Biochemist: The target is RteC protein from Bacteroidota, possibly just one domain of it: MIKFSRKVLCELEDELQTISFDYDNPIVMCDKSIESIVKQLRILKNQVLDQQFKSTEDEIMFFKNIKPKFTSKMIYFKKIRKLEASKPLGGKKTQREYYDNELFKLNCYFIDNTEFYNYYRLGSNFLDNKLFIRYNAEIDFNLETFHYELDDRFSTTHDFKVAMIMANELFMRHLDNKLRNLNENIPVMILPTLEVKTIKWTESKTALIELIYALHTQKVFNNGKADIAEIAKTFEKLFDIELGDIYRASNEIKNRKINKTKFLDVLRENLNKRFAEQEYK

The starting design is a 69-residue minibinder: GKIDIDELLDFLDEFFDDDEMKELKKLLKKNGAKTEEEILKAFEKQFGDSDAFEEIFKMVFIEFVRQKR

Co-folded model of the target and the binder:
């Protein structure tokens, strides 16, 4: 049970990172993330209902440490979605007041929940047998077939409270980042410049053309409807570079005797190396 | 036990946006359901196709009920 649940969590965390990168619209990103989390929670629920925990310690670990990581992410993305959907029209002052009010509500939450927050924060465990063990409906002689009591097999009295603490800690950091970004984007970016600073392509033109053809082949632009010329023109503007006759250059790439995807292979290899180095911090 | 619908809506507002709350208000005030079971049955009847909205509501509603115990 525990090993399986941790594997599902790792897969979810990887998927959530991909979603966060792929979708710039925060409402869409949140909706996709929530769908993924709910799907994984259903997988966990089915597993927990079909199998017994090996021990009381495993049940506590699941409901105190593992399940709340799923639920907290779901709550977190719901809170971000609501924050973005309710964001007022207006300038920097209006947005600051909006985020400050959300922070005030979070501080009220932590003040109102100080006792359990301290239990959680300090890593206490002396109540875990009461807080993170499921109610056994088979021994409740007063069970009246309420639907919410059937869900007691996948919940405890405090697993959601842990998830709320975790979600609100994440949401607090999110709001702090929003406020910091408002402060760092003071007048220089608002007043004098609508300029987009360009970055330059410093590798060979042939490497850029290889990348353009790979992206076109994958059909990643305009739902696959952007042709090579449109993509090349866009990259020429983006990097302030002249690519020349891209059809002749592509023929040169096709006619390579060794490694037609030279630049892409280097990209793949270097990216994998970077990930290996991050694992060894 | 009978559920105070205004208290429930205040709790749900923490988790749902204005469009979602509009649908929840229609469901909860229009149907006259007042017990935990009646509220869950009304919700499942209208939203029972098991999407993210249904799963989140059930989870949050169960937590609301537990806080009132």
């Amino acid at each position: 049970m525990i090993k399986f649940s941790r594997k599902v969590l790792c897969e979810l965390e990887d998927e959530l990172q991909t979603i966060s990168f792929d979708y710039d619209n925060p409402i869409v990103m949140c909706d996709k993330s929530i769908e993924s989390i709910v799907k994984q929670l259903r997988i966990l629920k089915n597993q927990v209902l079909d199998q017994q925990f090996k021990s009381t310690e495993d049940e506590i670990m699941f409901f105190k440490n593992i399940k709340p990581k799923f639920t907290s992410k779901m709550i977190y993305f719901k809170k971000i979605r609501k924050l973005e959907a309710s964001k007022p029209l207006g300038g920097k002052k209006t947005q600051r007041e909006y985020y400050d009010n959300e922070l005030f509500k979070l501080n009220c939450y932590f003040i109102d929940n100080t006792e359990f927050y301290n239990y959680y924060r300090l890593g206490s465990n002396f109540l875990d047998n009461k807080l993170f063990i499921r109610y056994n409906a088979e021994i409740d002689f007063n069970l009246e077939t309420f639907h919410y009591e059937l869900d007691d097999r996948f919940s405890t009295t405090h697993d959601f409270k842990v998830a709320m603490i975790m979600a609100n800690e994440l949401f607090m950091r999110h709001l702090d980042n929003k406020l910091r970004n408002l402060n760092e984007n003071i007048p220089v970016m608002i007043l004098p410049t609508l300029e987009v600073k360009t970055i330059k392509w410093t590798e060979s033109k042939t490497a850029l053309i290889e990348l353009i053809y790979a992206l076109h082949t994958q059909k990643v632009f305009n739902n696959g409807k952007a042709d090579i010329a449109e993509i090349a023109k866009t990259f020429e503007k983006l990097f302030d570079i002249e690519l020349g006759d891209i059809y002749r250059a592509s023929n040169e790439i096709k006619n390579r005797k060794i490694n037609k995807t030279k630049f892409l292979d280097v990209l793949r290899e270097n990216l994998n190396k970077r990930f290996a180095e991050q694992e060894y911090k | 036990g009978k559920i105070d619908i205004d208290e429930l809506l205040d709790f749900l507002d923490e988790f749902f946006d204005d469009d979602e709350m509009k649908e929840l208000k229609k469901l909860l005030k229009k149907n006259g359901a007042k017990t935990e079971e009646e509220i869950l049955k009304a919700f499942e009847k209208q939203f029972g196709d098991s999407d993210a909205f249904e799963e989140i509501f059930k989870m949050v509603f169960i937590e609301f009920v537990r806080q009132k115990r």

Where do they meet?

Structural biologist: On a mostly helical face of the target. Binder Phe15 rests against target Ile75, Phe160 and Met164, while binder Asp13, Glu14, Asp17 and Glu20 pair with target Lys82, Lys79, Arg81 and Lys78, respectively. The binder's fourth helix reaches target Val38, Arg42, Met74, Asp151 and Asp152. Every structure and outcome here is computed, not measured.

Biochemist: Could F15N, E36T and L40E give the binder a tighter hold?

Structural biologist: No, the predicted hold is far looser. The mutant cannot be placed reliably, so its contacts are unknown. Binder Glu36 and Leu40 contributed little contact, which makes trading Phe15's buried ring for a small polar amide the likeliest cause, though it isn't isolated.

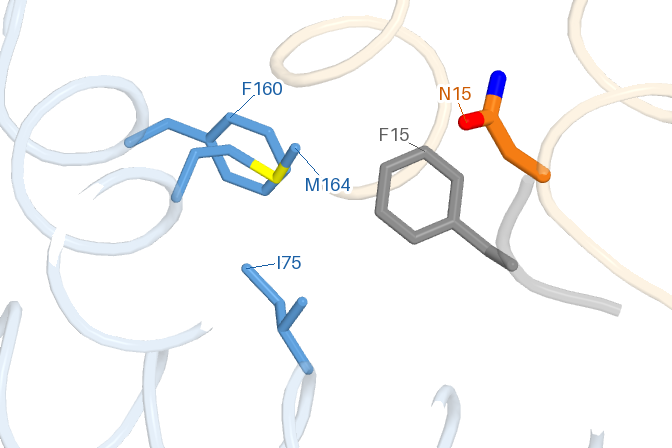
F15N overlaid on the earlier design's pose near target Ile75, Phe160 and Met164, with the old side chain gray, the new one orange and target residues blue. Only one of the repeated predictions is pictured each time, with dashes for its possible hydrogen bonds; some don't hold up in repeat predictions, and the text doesn't count them.

Biochemist: Is E54F with I62M an upgrade over the starting design?

Structural biologist: Yes, a predicted upgrade, and both carry forward. Binder position 54 has no lasting target contact either way. Ile62 lay against target Asp151, whereas Met62 only grazes Asp152. Binder Ile56 gains target Ile34, and binder Met59 exchanges target Phe160 for Leu41. The fourth helix may settle differently, but neither substitution can take sole credit.

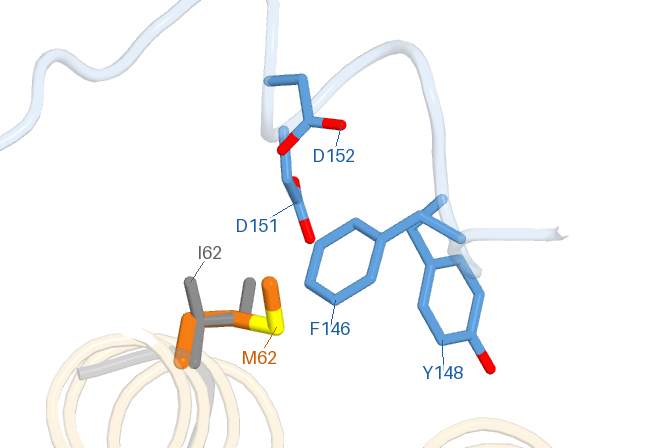
I62M with target Phe146, Tyr148, Asp151 and Asp152.

Biochemist: How does G32K with K41E rank against the best design so far?

Structural biologist: About level in predicted binding, so neither is kept. Binder position 32 stays off the target, and position 41 just brushes target Tyr148 with either charge. Such peripheral positions seem tolerant here.

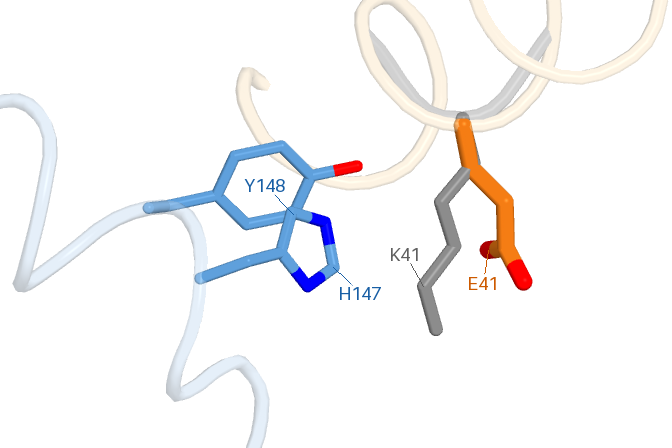
K41E with target His147 and Tyr148.

Biochemist: Take D17T, L40I and K41R. Does binding drop?

Structural biologist: Yes, it is predicted to drop. Binder Asp17 formed a salt bridge with target Arg81 and touched Lys82 and Ala85; neutral threonine keeps only Lys82. Binder position 40 shifts from target Tyr148 to Phe146, Arg41 loses its light touch, and Ile56 gains target Val38. The missing charge pair is a plausible cause, among several.

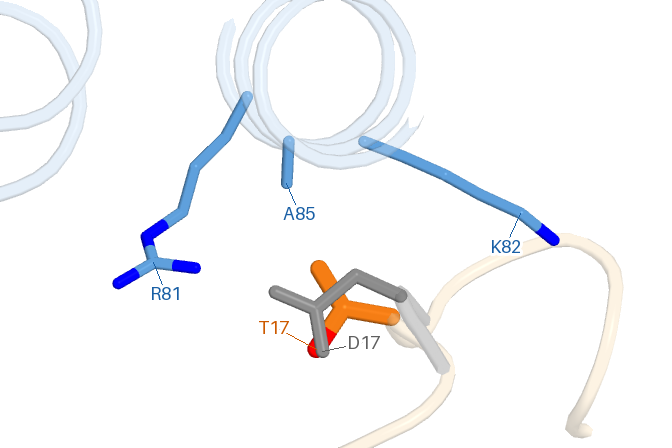
D17T with target Arg81, Lys82 and Ala85.

Biochemist: With S50N and D51E, would the binder hold on more firmly?

Structural biologist: No, about as firmly in the prediction, and neither is kept. Binder Ser50's backbone hydrogen bond to target Arg42 disappears. Glu51, longer than the unengaged aspartate, pairs with that arginine and touches target Val38. Binder Met59 also returns from target Leu41 to Phe160. The gains and losses may cancel.

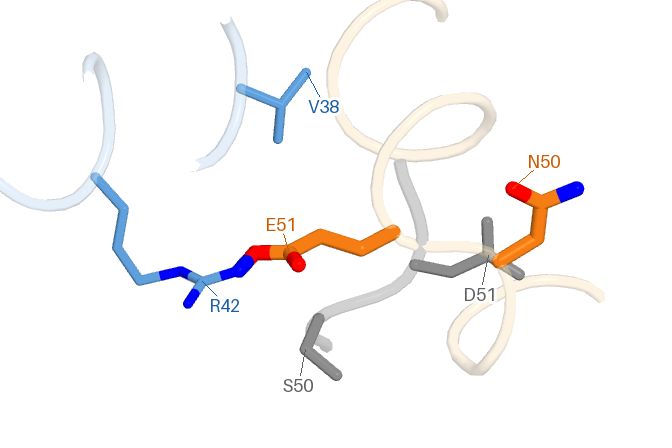
D51E and S50N with target Val38 and Arg42.

Biochemist: Could R66P and R69H tighten the hold?

Structural biologist: No, the modelled hold is looser. Binder Arg66 hydrogen-bonded to target Ser155 and lay against Thr157. Proline does neither and tends to disrupt helices. Binder His69 adds only a glancing contact with target Tyr135, so I suspect the proline more.

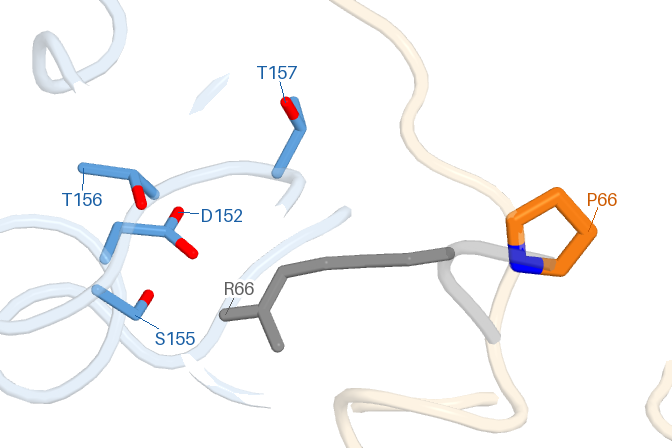
R66P with target Asp152, Ser155, Thr156 and Thr157.

Biochemist: Are D13G, D17P and I56L together an upgrade?

Structural biologist: No, a large predicted downgrade. Binder Gly13 keeps the backbone hydrogen bond to target Lys82 but loses the salt bridge, and Pro17 gives up target Arg81 and Ala85. Binder Leu56 retains target Met74 and Lys78 but not Ile34. Stripping acids from beside a basic patch probably hurts, although leucine's share is unknown.

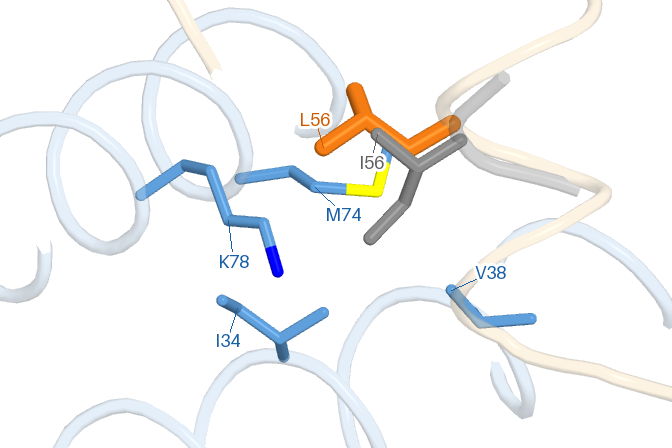
I56L with target Ile34, Val38, Met74 and Lys78.

Biochemist: Where does E36K alone rank?

Structural biologist: Level with the best design so far in predicted binding, so it isn't kept. Binder Glu36 skims target Phe146, and the lysine skims Thr145. Neither has a charged partner, which may be why the reversal matters little.

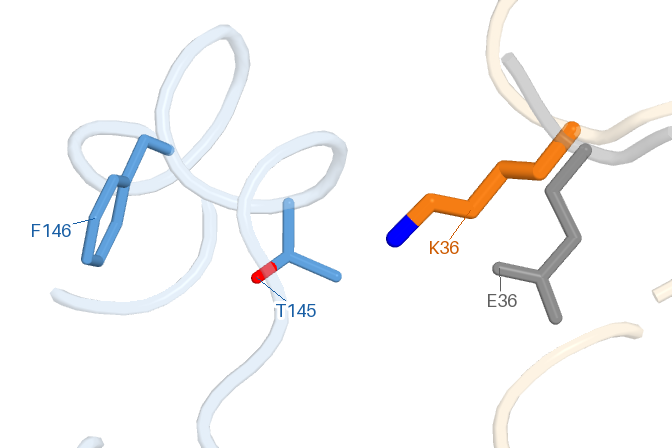
E36K with target Thr145 and Phe146.

Biochemist: Does binding fall with L40S and E63Y?

Structural biologist: Yes, predicted binding falls sharply. Binder Leu40 leaned on target Tyr148; serine instead hydrogen-bonds to Glu149. Binder Tyr63 still touches target Phe160 and Lys161, but lacks Glu63's salt bridge to that lysine. The new contacts apparently don't repay the lost nonpolar contact and charge pair, whose costs can't be separated.

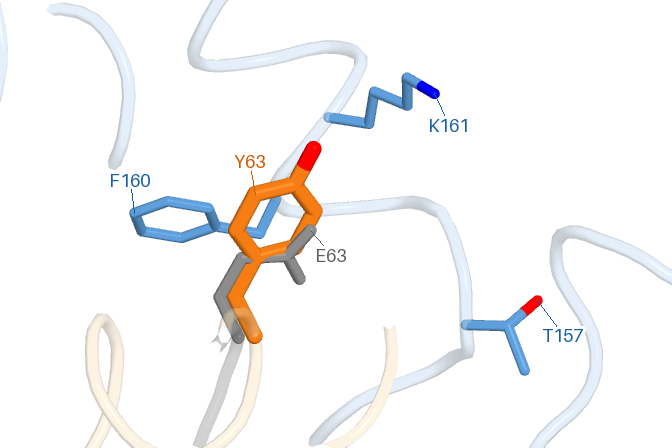
E63Y with target Thr157, Phe160 and Lys161.

Biochemist: Would D17E, E20Y and K58M make the grip firmer?

Structural biologist: No, the computed grip is far weaker, with no trustworthy placement. Beforehand, binder Asp17, Glu20 and Lys58 paired with target Arg81, Lys78 and Asp151, respectively. Tyrosine and methionine cannot form salt bridges, and glutamate changes the reach at position 17. That could outweigh any relief from removing Lys58's charge near target Lys45.

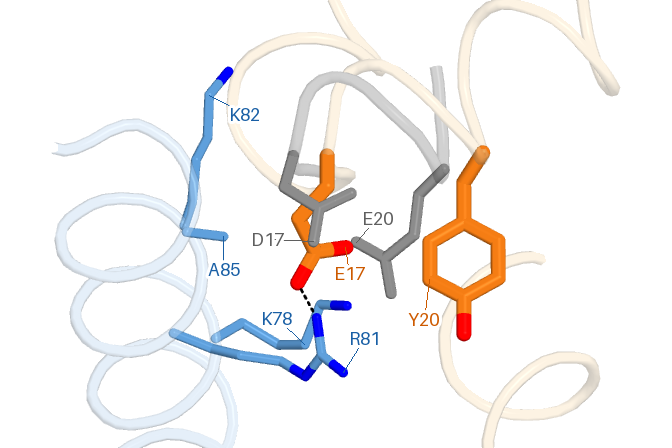
D17E and E20Y with target Lys78, Arg81, Lys82 and Ala85.

Biochemist: Could I56V give a tighter hold?

Structural biologist: Yes, a tighter predicted hold, and it carries forward. Binder Val56 keeps target Met74 and Lys78 while letting go of Ile34, and binder Glu20 gains a salt bridge to target Arg81. Perhaps the smaller side chain lets the surfaces seat better. Leucine also lost Ile34, so that loss is unlikely to explain either outcome.

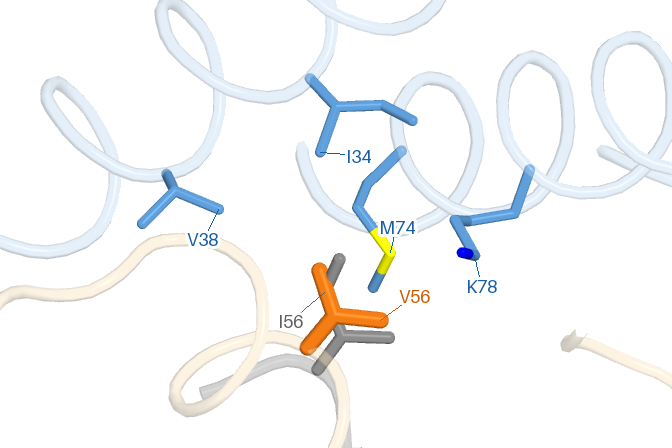
I56V with target Ile34, Val38, Met74 and Lys78.

Biochemist: Is the mutant with F15M, F16I and D17R an upgrade?

Structural biologist: No, a steep predicted downgrade, with no dependable binding arrangement. The binder loses Phe15's ring from the target's nonpolar patch and Phe16's from beside target Lys78. Arginine also puts positive charge where Asp17 paired with target Arg81. Any of these could contribute.

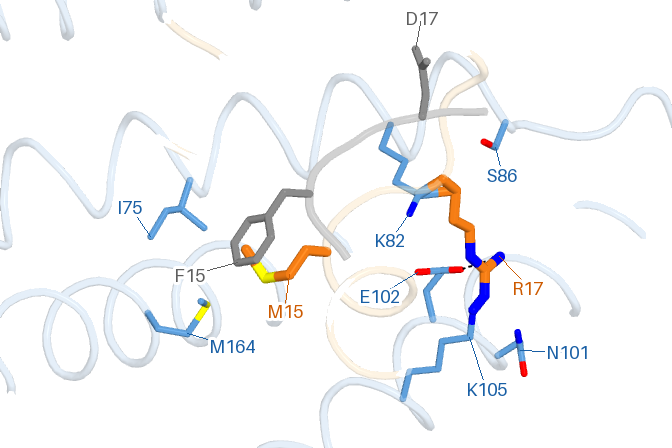
F15M and D17R with target Ile75, Lys82, Ser86, Asn101, Glu102, Lys105 and Met164.

Biochemist: How do L24I, E36K and E37D together rank?

Structural biologist: Above the best design so far in predicted binding, and all carry forward. Binder position 24 stays off the target. Binder positions 36 and 37 previously only grazed it; now Lys36 pairs with target Glu149 and Asp37 rests on Thr145. Binder Leu40 and Lys41 gain backbone hydrogen bonds with target Tyr148, and Lys41 pairs with Glu144. The third helix seems better engaged. E36K alone made little difference earlier, so it may need its companions or Val56.

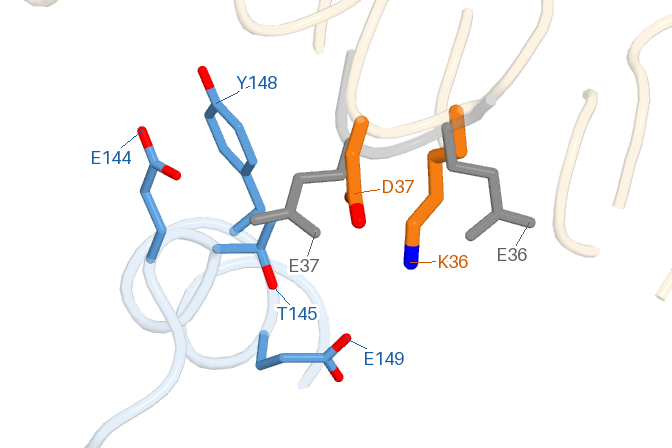
E37D and E36K with target Glu144, Thr145, Tyr148 and Glu149.

Biochemist: Now take D51E alone. Does binding drop?

Structural biologist: Yes, the prediction shows a drop. Binder Glu51 again forms a salt bridge with target Arg42 that aspartate lacked. However, binder Lys41 loses target Glu144, and binder Glu44 loses its hydrogen bond to target His147. With S50N in an earlier design, this substitution came out level, so the added bridge brings no net gain in either setting.

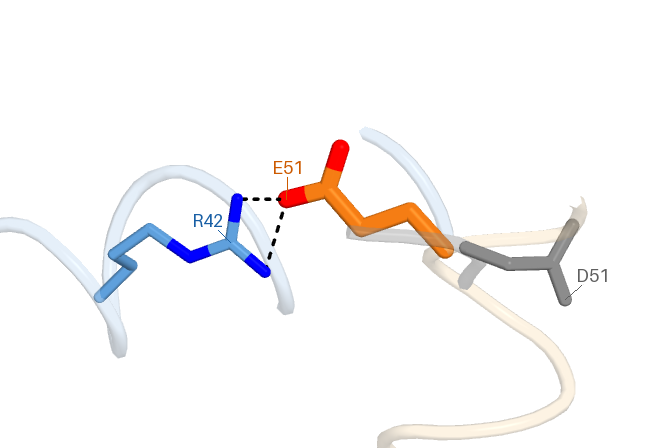
D51E with target Arg42.

Biochemist: Which design is best overall?

Structural biologist: The one carrying L24I, E36K, E37D, E54F, I56V and I62M. Its predicted binding is far better than the starting design's, and its interface is modelled with confidence: GKIDIDELLDFLDEFFDDDEMKEIKKLLKKNGAKTKDEILKAFEKQFGDSDAFFEVFKMVFMEFVRQKR

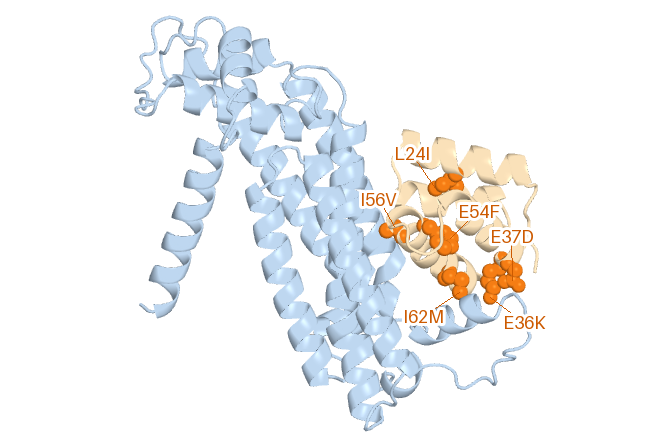
The final complex, with the target pale blue, the binder pale orange and side chains that differ from the start as orange spheres.

Biochemist: What does this target want from a binder?

Structural biologist: The predictions favor a nonpolar core flanked by matched charges. Binder Phe15 covers target Ile75, Phe160 and Met164, with Phe16 against target Lys78. At binder position 56, valine beats isoleucine beside target Met74, which binder Met59 also touches. Acids at binder positions 13, 14, 17 and 20 complement the target's basic stretch from Lys78 to Lys82.

On the binder's third helix, they favor Lys36 and Lys41 facing target Glu149 and Glu144, Asp37 against Thr145, and Leu40 against Tyr148. On its fourth, they favor Glu55 by target Arg42, Glu63 by Phe160, and Lys58 and Arg66 by Asp151 and Asp152, with Phe54 and Met62 supported only as a pair.

They argue against losing the binder's aromatic rings at 15 and 16, neutralizing its paired charges, making position 40 polar or putting proline at 66, though those lessons come from combined substitutions. They also disfavor Glu51, whose extra salt bridge comes with contacts lost elsewhere.